Substitutions in an antibody Fv modelled against Caenorhabditis elegans vitellogenin-1

The starting design was an antibody Fv that could not be placed reliably on its target, vitellogenin-1 (vit-1) of Caenorhabditis elegans. All structures and all gains or losses in binding were computed, and none was checked by experiment.

Target sequence: SVCKVQKNQIRTFDDVLYNTPLTTCYSLIAKDCSEEPTFAVLSKKTEKNSEEMIIKVIRGEQEIVAQLQNEEIRVKVDGKKILSEDYSAHQIERLGESDIVIELPEGEVRFDGYTIKTQLPSYSRKNQLCGLCGNNDDESTNEFYTSDNTETKDIEEFHRSYLLKNEECE

Starting design: VH: EVQLVQSGAEVKKPGSSVKVSCKASGGTFSNYAISWVRQAPGQGLEWMGVIIPIFGTANYAQKFQGRVTITADESTSTAYMELSSLRSEDTAVYYCARGKFRGSYFDYWGQGTLVTVSS VL: NFMLTQPHSVSESPGKTVTISCTRSSGSIASYYVQWYQQRPGSAPTTVIYEDNQRPSGVPDRFSGSIDSSSNSASLTISGLKTEDEADYYCQSYDSSTHWVVFGGGTKLTVL

Predicted starting complex, target first:
């Protein structure tokens, strides 16, 4: 299953499409919400009215941040800039001028500055995933669970529950 | 194969209300978005609102807020659009349209229902 | 509220190529998907392009869609024009704030 974030819209793992204008605050896109989390994918816009995003991937104890700058993907691992020849040492692959793949324990994230594609096996982590991409349970009827695992029919409440708001973003 | 069949043409007086039905067949109803779109004679398409039956919520274009009510009956696979306080400019063909996903695109359209508002 | 502006009409001869533009007045055309619908006289619309450049099953590959961020517009291109392509064409996208769906004003295509 694939979750796609692009054009201020999200297509969830369960193939539900909805509008979710991201902000300059990080939002939780997808996370292993099991007892022993293995990954999280977060994103924010570079600017309020931009379609361009910054992605943050937490993988074990490692933090990977990527964004498009001057038509080239720039990657930092734990705050340190990584050159493209070093990507493979960090389980990152460059697919084109501005397109990368970041490996996850049981999947991958593809990013080009404007589109985030998170791909996970459909049979793994059912009902243990959380975030704006839903829970990957093969049911479109149960996609809107807030961060405290409460079902809602309110898309705005759903979106807000995964927003990491602070004083430096809006 | 999915088909959307709408209720028949109506003639109404200003100030009254009209309720148009849209019955879906040949597929599941509750997991889809049902939009209503109208077209005045010689004019373009105008989106009025949408319902997603599984969530039980409807959203309306700002222009129609307060005058339109969109509902669904899952047991009969039928969506309804009711427009109140009718005016002559509400004369139009009213279409229902189904999208596989919220806000994606419309894969099936009903045949249209002509509503004529005349004094 | 933003608008999607299309030319009122376009015409071209059979076998030729026509391009119908759809310009977004505020916000970026690239921020949301664009769909294109065909409507023949007396009939309901049908989809010819969805999600910028995808064709539904049964739509000929001579229909194509594209996005041009520099002009803030979407385009529908019909190559190998046939007389049955004579119809009204509408682009459609989404409002960034509270609107779900916005249609363009429509373009009447005449095949001479």
């Amino acid at each position: 299953s694939v979750c796609k974030v692009q054009k201020n819209q999200i297509r969830t793992f369960d193939d539900v499409l909805y509008n979710t204008p991201l902000t300059t605050c990080y939002s939780l896109i997808a996370k292993d919400c099991s007892e022993e989390p293995t990954f999280a994918v977060l994103s924010k816009k570079t600017e309020k009215n931009s379609e361009e995003m910054i992605i943050k991937v937490i993988r074990g104890e490692q933090e990977i941040v990527a964004q498009l700058q001057n038509e080239e993907i720039r990657v930092k691992v734990d705050g340190k800039k990584i050159l493209s020849e070093d990507y493979s040492a960090h389980q990152i692959e460059r697919l084109g001028e501005s397109d990368i793949v970041i490996e996850l324990p049981e999947g991958e994230v593809r990013f080009d500055g404007y589109t985030i594609k998170t791909q996970l096996p459909s049979y793994s982590r059912k009902n243990q995933l959380c975030g704006l991409c839903g829970n990957n349970d093969d049911e479109s009827t149960n996609e809107f669970y807030t961060s405290d695992n409460t079902e809602t029919k309110d898309i705005e409440e759903f979106h807000r529950s995964y927003l990491l708001k602070n004083e430096e973003c809006e | 194969e999915v088909q959307l069949v709408q209720s028949g043409a109506e003639v109404k007086k200003p100030g009254s209300s009209v309720k148009v039905s849209c019955k879906a067949s040949g597929g599941t109803f509750s997991n889809y978005a049902i939009s209503w779109v109208r077209q005045a004679p010689g004019q373009g398409l105008e989106w009025m609102g949408v319902i997603i039956p599984i969530f039980g919520t409807a959203n309306y274009a700002q222009k129609f807020q307060g005058r339109v009510t969109i509902t669904a009956d899952e047991s009969t696979s039928t969506a309804y659009m009711e427009l109140s306080s009718l005016r002559s400019e509400d004369t139009a063909v009213y279409y229902c349209a189904r999208g596989k996903f919220r806000g994606s695109y419309f894969d099936y359209w009903g045949q249209g229902t002509l509503v004529t508002v005349s004094s | 509220n933003f608008m999607l502006t299309q030319p009122h009409s376009v015409s071209e001869s059979p076998g030729k190529t026509v391009t119908i533009s759809c310009t977004r007045s505020s916000g970026s055309i690239a921020s949301y998907y664009v769909q294109w619908y065909q409507q023949r006289p007396g009939s309901a619309p049908t989809t010819v392009i969805y999600e910028d450049n995808q064709r539904p099953s049964g739509v000929p590959d001579r229909f194509s869609g594209s996005i041009d961020s520099s002009s803030n517009s979407a385009s529908l291109t019909i190559s190998g024009l046939k007389t049955e392509d004579e119809a009204d064409y509408y682009c459609q996208s989404y409002d960034s704030s509270t609107h779900w769906v916005v249609f363009g004003g429509g373009t009447k295509l005449t095949v001479l």

Residues were numbered sequentially along each chain, not by an antibody scheme. Antibody residues are labelled heavy or light, and all others belong to the target. Each mutant was made from, and compared with, the best design so far, termed the parent.

(1) Heavy p.Phe101Tyr in CDR-H3 was combined with light p.Trp100Phe in CDR-L3. Neither original residue had assignable contacts. The mutant fared as poorly by the score as the parent and was dropped. Exchanging these aromatic rings left the pose undetermined.

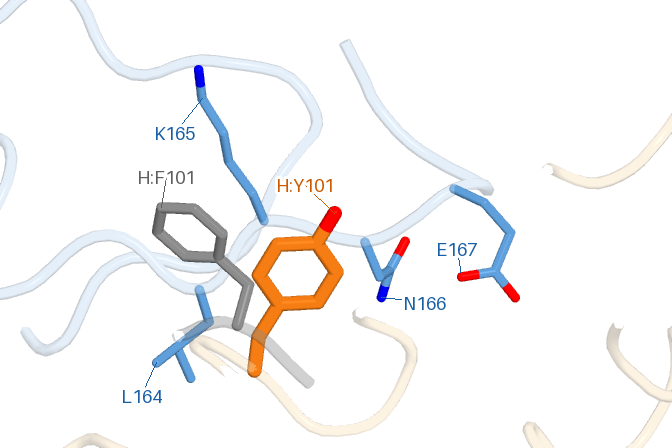
Heavy p.Phe101Tyr, with the old side chain (gray) overlaid on the pose of the new (orange), near target residues Leu164 to Glu167 (blue). Only one of the repeated predictions is pictured each time, with dashes for its possible hydrogen bonds; the text counts only contacts that most of the models share.

(2) Heavy p.Thr28Pro in CDR-H1 accompanied heavy p.Phe101Tyr, again at positions without known partners. The prediction remained equally poor, and the parent was kept. No dependable placement emerged from which to judge either side chain.

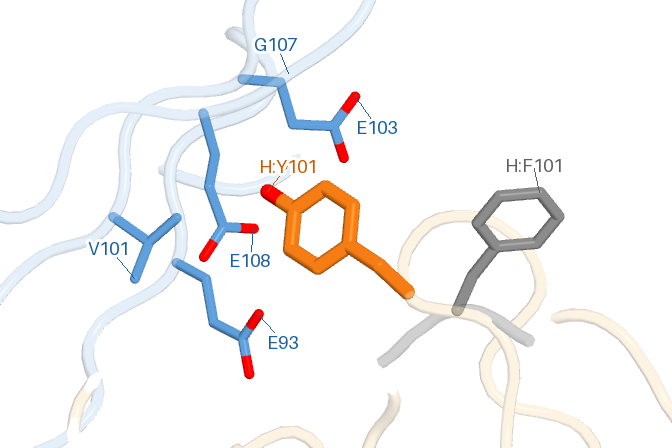
Heavy p.Phe101Tyr, overlaid on the mutant pose, with target Glu93, Val101 and Glu103.

(3) Heavy p.Phe101Tyr, heavy p.Tyr105Ala and light p.Thr98Asn altered both CDR3 loops, whose contacts were undefined. The mutant was no better by the score and was discarded. Its orientation on the target was still uncertain.

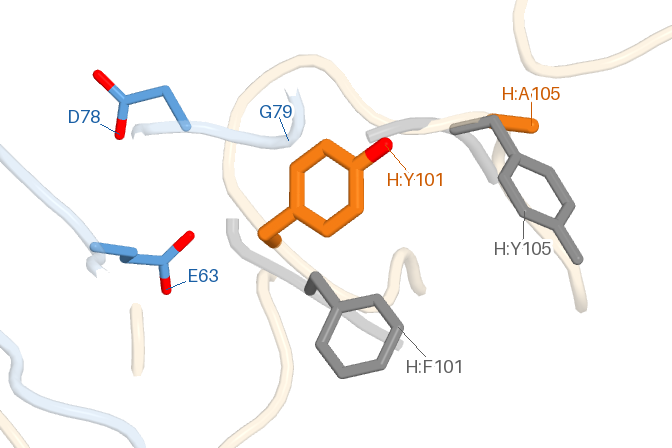
Heavy p.Phe101Tyr and p.Tyr105Ala, overlaid on the mutant pose, with target Glu63, Asp78 and Gly79.

(4) Heavy p.Asn31Asp in CDR-H1 and light p.Tyr32Asn in CDR-L1 replaced two residues with no established contacts. The modelled interface improved greatly, and this mutant became the parent. Heavy Asp31 lay against Tyr26 and formed a salt bridge with Lys56, whereas light Asn32 only grazed Lys80. The new charge pair plausibly anchored the antibody, although the two substitutions were not tested separately.

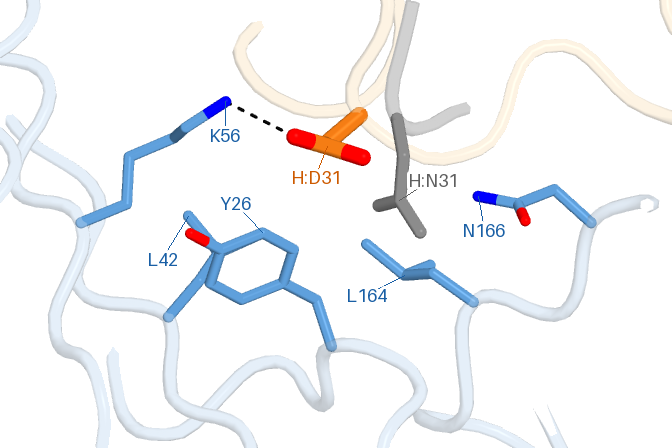
Heavy p.Asn31Asp, overlaid on the mutant pose, with target Tyr26, Lys56 and Leu164.

(5) Heavy p.Asp31Asn was introduced with heavy p.Phe101Tyr and light p.Ser31Asp. In the parent, heavy Asp31 met Tyr26 and Lys56, heavy Phe101 rested on Asp78 and Gly79, and light Ser31 brushed Lys80. Predicted affinity was probably lower, so the parent stood. Heavy Asn31 touched only Leu164, and heavy Ser30 lost hydrogen bonds to Leu164 and Asn166. The other two substituted positions kept their partners, making the missing salt bridge a likely cause.

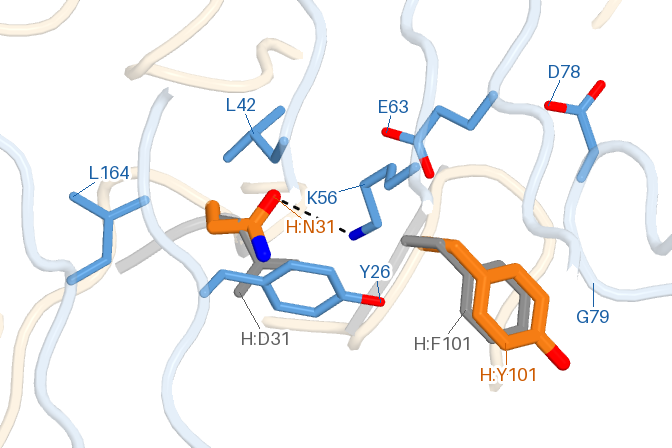
Heavy p.Asp31Asn and p.Phe101Tyr with target Tyr26, Lys56, Asp78 and Gly79.

(6) This mutant carried heavy p.Thr28Pro, heavy p.Phe101Tyr and light p.Val102Ile. Heavy Thr28 had hydrogen-bonded to the Lys165 backbone, heavy Phe101 had met Asp78 and Gly79, and light Val102 had no stable partner. The set was predicted to be harmless but brought no gain and was not kept. Heavy Pro28 lay against Asn166 and Glu168, and heavy Tyr101 against Glu63, Val65 and Gly79. New packing may have balanced the hydrogen bonds lost at heavy positions 28 and 30.

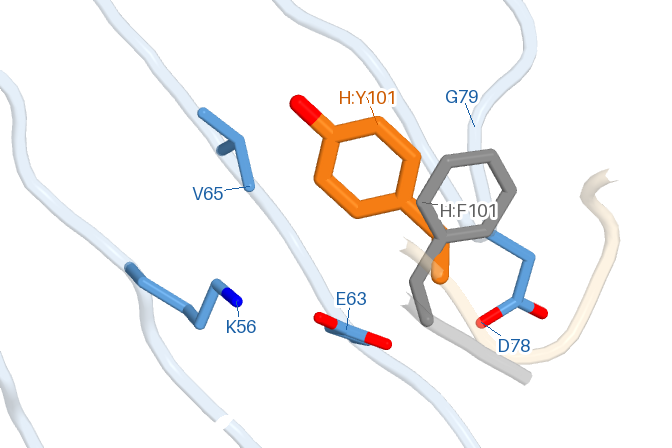
Heavy p.Phe101Tyr with target Glu63, Val65, Asp78 and Gly79.

(7) Heavy p.Asp31Asn, p.Val50Ile and p.Phe101Tyr changed, respectively, the partner of Lys56, a CDR-H2 residue without lasting target contact, and the ring beside Asp78 and Gly79. Predicted affinity was much lower, and the mutant was rejected. Heavy Asn31 touched Tyr26 and Leu164 and hydrogen-bonded to Lys56, while heavy Ser30 again lost its hydrogen bonds. Contacts at the other two sites were unchanged. Together with mutant 5, this suggested that a neutral amide was a poor replacement for the carboxylate facing Lys56.

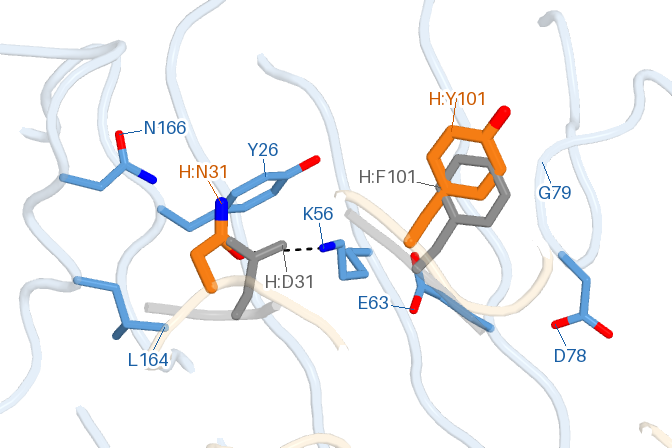
Heavy p.Asp31Asn and p.Phe101Tyr with target Tyr26, Lys56, Asp78 and Leu164.

(8) Heavy p.Thr28Pro was joined by heavy p.Ala58Pro and light p.Thr98Asn. Heavy Thr28 had bonded to the Lys165 backbone, heavy Ala58 had no regular partner, and light Thr98 had skimmed Glu61. The combination was predicted to be advantageous and became the parent. Heavy Pro28 rested on Asn166 and Glu168, and the backbones of heavy Gly27 and Asp31 gained hydrogen bonds to Glu167 and Lys56, respectively, as heavy Ser30 lost its own. Neither of the other new residues engaged the target. Proline may have steadied CDR-H1, but it had brought no net gain in mutant 6 and could not be credited alone.

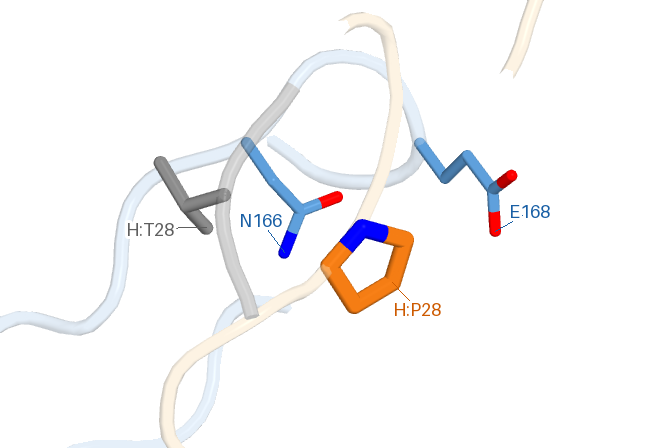
Heavy p.Thr28Pro, overlaid on the mutant pose, with target Asn166 and Glu168.

(9) Heavy p.Pro28Gln replaced the ring lying on Asn166 and Glu168, and heavy p.Asn59Arg replaced a residue in marginal contact with Glu61. The modelled interface deteriorated sharply, and neither was kept. Heavy Gln28 hydrogen-bonded to Asn166 and heavy Arg59 formed a salt bridge with Glu61, but heavy Gly27 released Glu167 and heavy Ile54 left Leu42. The added polar contacts apparently could not make up for the lost backbone bond and hydrophobic packing.

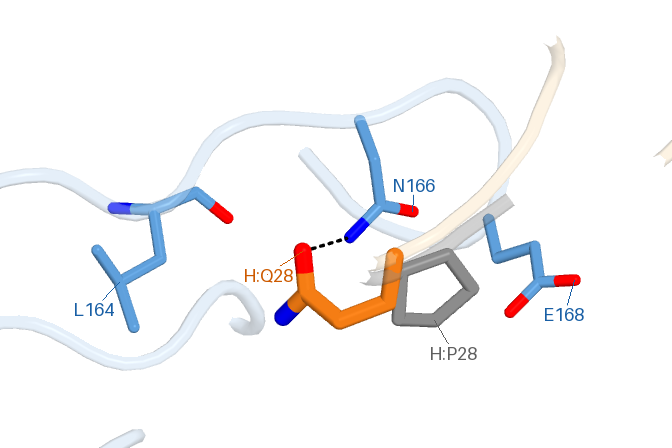
Heavy p.Pro28Gln with target Leu164, Asn166 and Glu168.

(10) Heavy p.Pro28Thr was paired with heavy p.Phe101Tyr. The proline had touched Asn166 and Glu168, and the phenylalanine Lys56, Glu63, Val65, Asp78 and Gly79. The pair was predicted to be tolerated, without benefit, and the parent remained. Heavy Thr28 hydrogen-bonded to Asn166, and heavy Tyr101 covered Glu63, Val65 and Gly79. A new backbone hydrogen bond between heavy Gly103 and Asp78 may have offset the one lost between heavy Gly27 and Glu167.

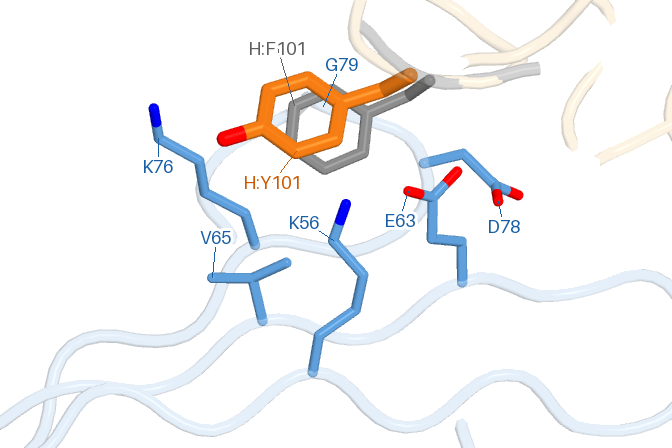
Heavy p.Phe101Tyr with target Lys56, Glu63, Val65 and Asp78.

(11) Heavy p.Pro28Thr and light p.Asn98Thr restored two starting residues, removing the proline beside Asn166 and Glu168 and an asparagine with no persistent contact. The mutant was far inferior by the score and was dropped. Heavy Thr28 engaged Lys165 and Asn166, and light Thr98 grazed Glu61. Heavy Gly27 and heavy Asp31 both lost their backbone hydrogen bonds, suggesting a less well seated CDR-H1. The contrast with mutant 10 hinted that light Asn98 helped indirectly, or that heavy Tyr101 had compensated there.

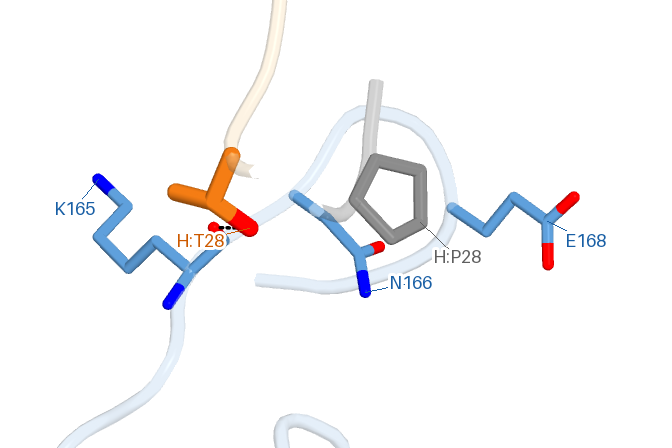
Heavy p.Pro28Thr with target Lys165, Asn166 and Glu168.

(12) Heavy p.Pro58Ala, at a site without steady contact, accompanied heavy p.Phe101Tyr, where the ring had spanned Lys56, Glu63, Val65, Asp78 and Gly79. Predicted affinity was higher, and both passed into the parent. Heavy Tyr101 lay on Glu63, Val65, Lys76 and Gly79, and heavy Gly103 bonded to the Asp78 backbone. Heavy Arg102 gave up its salt bridge with Glu63 and shifted a hydrogen bond from the backbone of Gln62 to that of Glu61. Tyrosine may have reseated CDR-H3 favorably in this background, although its effect was not isolated.

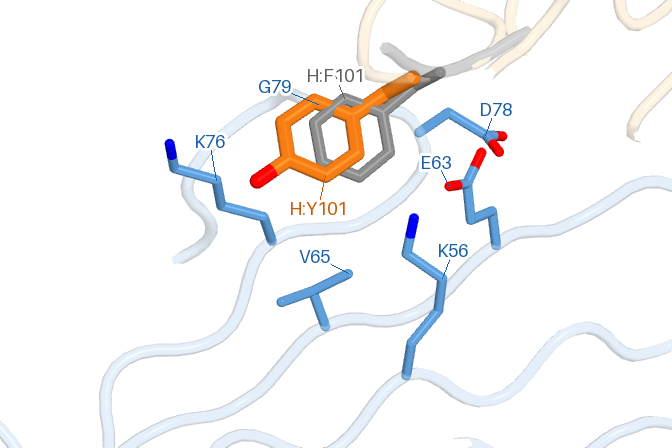
Heavy p.Phe101Tyr with target Glu63, Val65, Lys76 and Gly79.

(13) Heavy p.Ile54Leu altered a side chain touching Leu28 and Leu42, and heavy p.Tyr101His altered the ring on Glu63, Val65, Lys76 and Gly79. The pair was predicted to be harmful and was not retained. Heavy Leu54 preserved its predecessor's contacts. Heavy His101 hydrogen-bonded to Glu63 but no longer reached Lys76, heavy Gly103 lost its backbone bond, and heavy Asp31 left Tyr26. The smaller, more polar ring perhaps filled this surface less well, though a cost from the leucine could not be excluded.

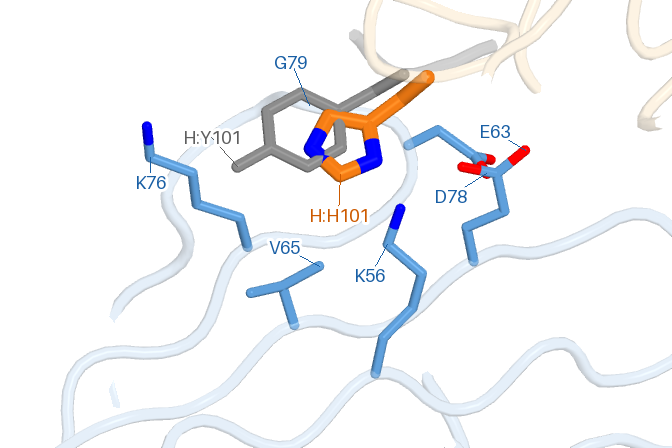
Heavy p.Tyr101His with target Glu63, Val65, Lys76 and Asp78.

(14) Heavy p.Gly99Ala and light p.Trp100Val changed two CDR3 residues that lacked sustained target contact. Predicted affinity was essentially unchanged, and the parent was kept. Neither new side chain engaged the target. Small shifts elsewhere may have cancelled out, as heavy Asn59 gained a hydrogen bond to Glu61 while heavy Arg102 lost one.

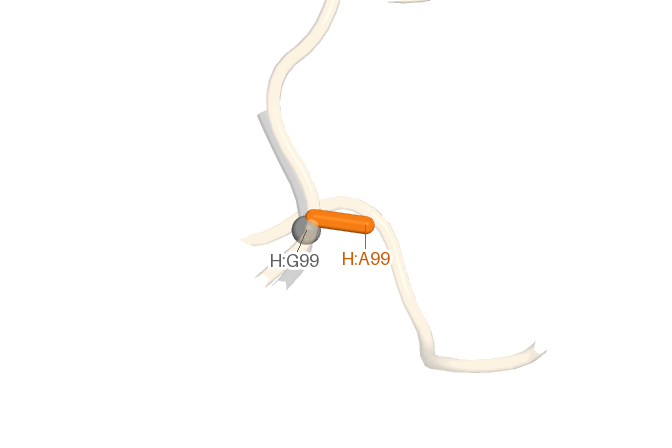
Heavy p.Gly99Ala, with no target residue near enough to show.

(15) Heavy p.Ala58Pro, p.Gly99Ala and p.Tyr105Ala all fell at positions with no consistent target partner. The mutant was slightly superior by the score and became the parent. The new residues likewise made no steady contact, and the only addition was packing of heavy Arg102 against Asp78. An effect on loop shape was possible, but the contacts did not clearly explain the gain.

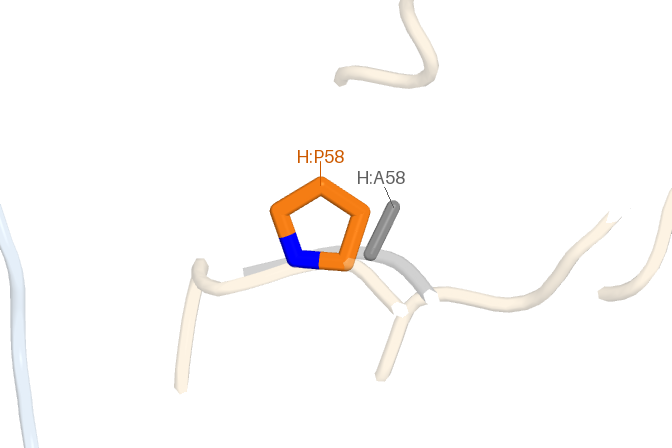
Heavy p.Ala58Pro, with no target residue within drawing range.

(16) Heavy p.Val50Ala, light p.Trp100Val and light p.Val102Ile exchanged three hydrophobic residues that had no firm contact with the target. They were predicted to be tolerated but offered no advantage and were not adopted. None of the replacements found a target partner, and a new hydrogen bond from light His99 to Glu61 brought no evident net benefit.

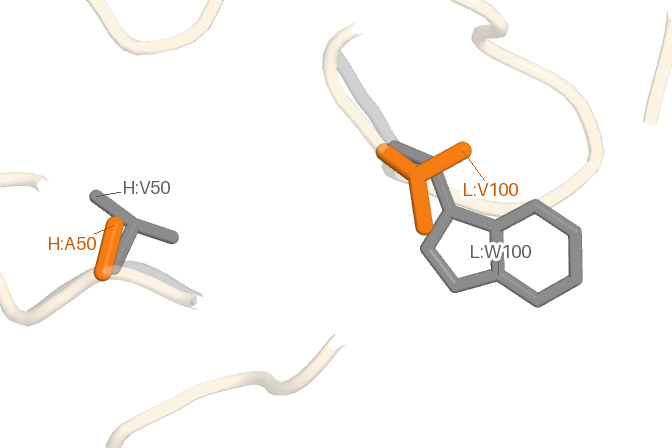
Heavy p.Val50Ala and light p.Trp100Val, with no target residue close enough to appear.

(17) Heavy p.Tyr101Arg alone replaced the ring resting on Glu63, Val65, Lys76 and Gly79. It was predicted to be severely damaging, and the parent stood. Heavy Arg101 still touched Glu63 and Gly79, but lost Val65 and placed its positive charge near Lys76. In CDR-H1, the backbone bonds to Glu167 and Lys56 and the contact with Tyr26 also disappeared. Charge repulsion and lost aromatic packing probably unsettled the wider interface.

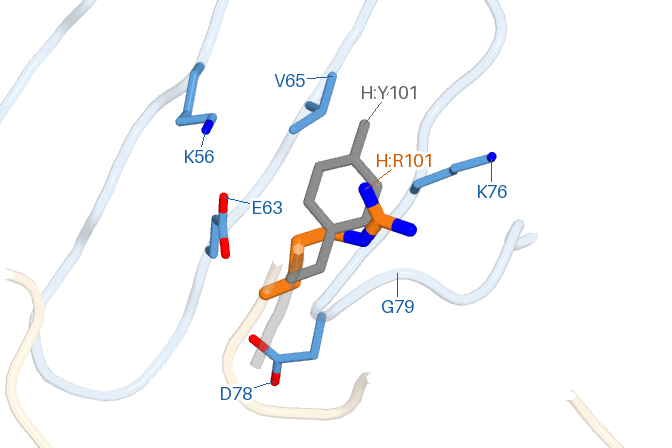
Heavy p.Tyr101Arg with target Glu63, Val65, Lys76 and Gly79.

The best design overall was mutant 15, which had a confidently modelled interface and was far superior to the start by the score. It carried heavy p.Thr28Pro, p.Asn31Asp, p.Ala58Pro, p.Gly99Ala, p.Phe101Tyr and p.Tyr105Ala, with light p.Tyr32Asn and p.Thr98Asn.

Final design: VH: EVQLVQSGAEVKKPGSSVKVSCKASGGPFSDYAISWVRQAPGQGLEWMGVIIPIFGTPNYAQKFQGRVTITADESTSTAYMELSSLRSEDTAVYYCARAKYRGSAFDYWGQGTLVTVSS VL: NFMLTQPHSVSESPGKTVTISCTRSSGSIASNYVQWYQQRPGSAPTTVIYEDNQRPSGVPDRFSGSIDSSSNSASLTISGLKTEDEADYYCQSYDSSNHWVVFGGGTKLTVL

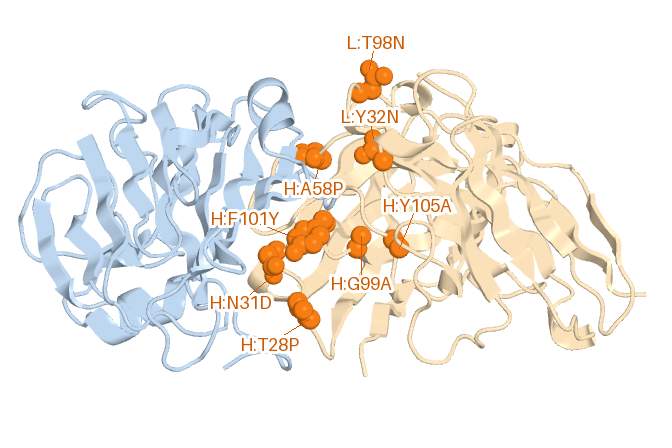
The final complex, with the target pale blue, the antibody pale orange and side chains differing from the start as orange spheres.

Overall, the predictions favored an interface carried mainly by the heavy chain. In CDR-H1, they favored aspartate at heavy 31, paired with Lys56 and lying against Tyr26 and Leu164, and, in combination with other changes, proline at heavy 28 beside Asn166 and Glu168. In CDR-H2, the original hydrophobic residues heavy Ile52, Ile54 and Phe55 covered target Leu28, Phe39, Leu42 and Ile58. In CDR-H3, the predictions favored a large uncharged aromatic ring at heavy 101, tyrosine in the best design, over Glu63, Val65, Lys76 and Gly79, with heavy Arg102 and heavy Gly103 bonding to the target backbone. The light chain added contacts with Glu61, Asp78 and Lys80, and tolerated changes at light 100 and 102.

The clearest substitution to avoid was arginine at heavy 101, next to Lys76. The predictions also disfavored combinations that neutralized heavy Asp31, placed histidine at heavy 101, or traded CDR-H1 backbone bonding and CDR-H2 packing for new polar side-chain contacts.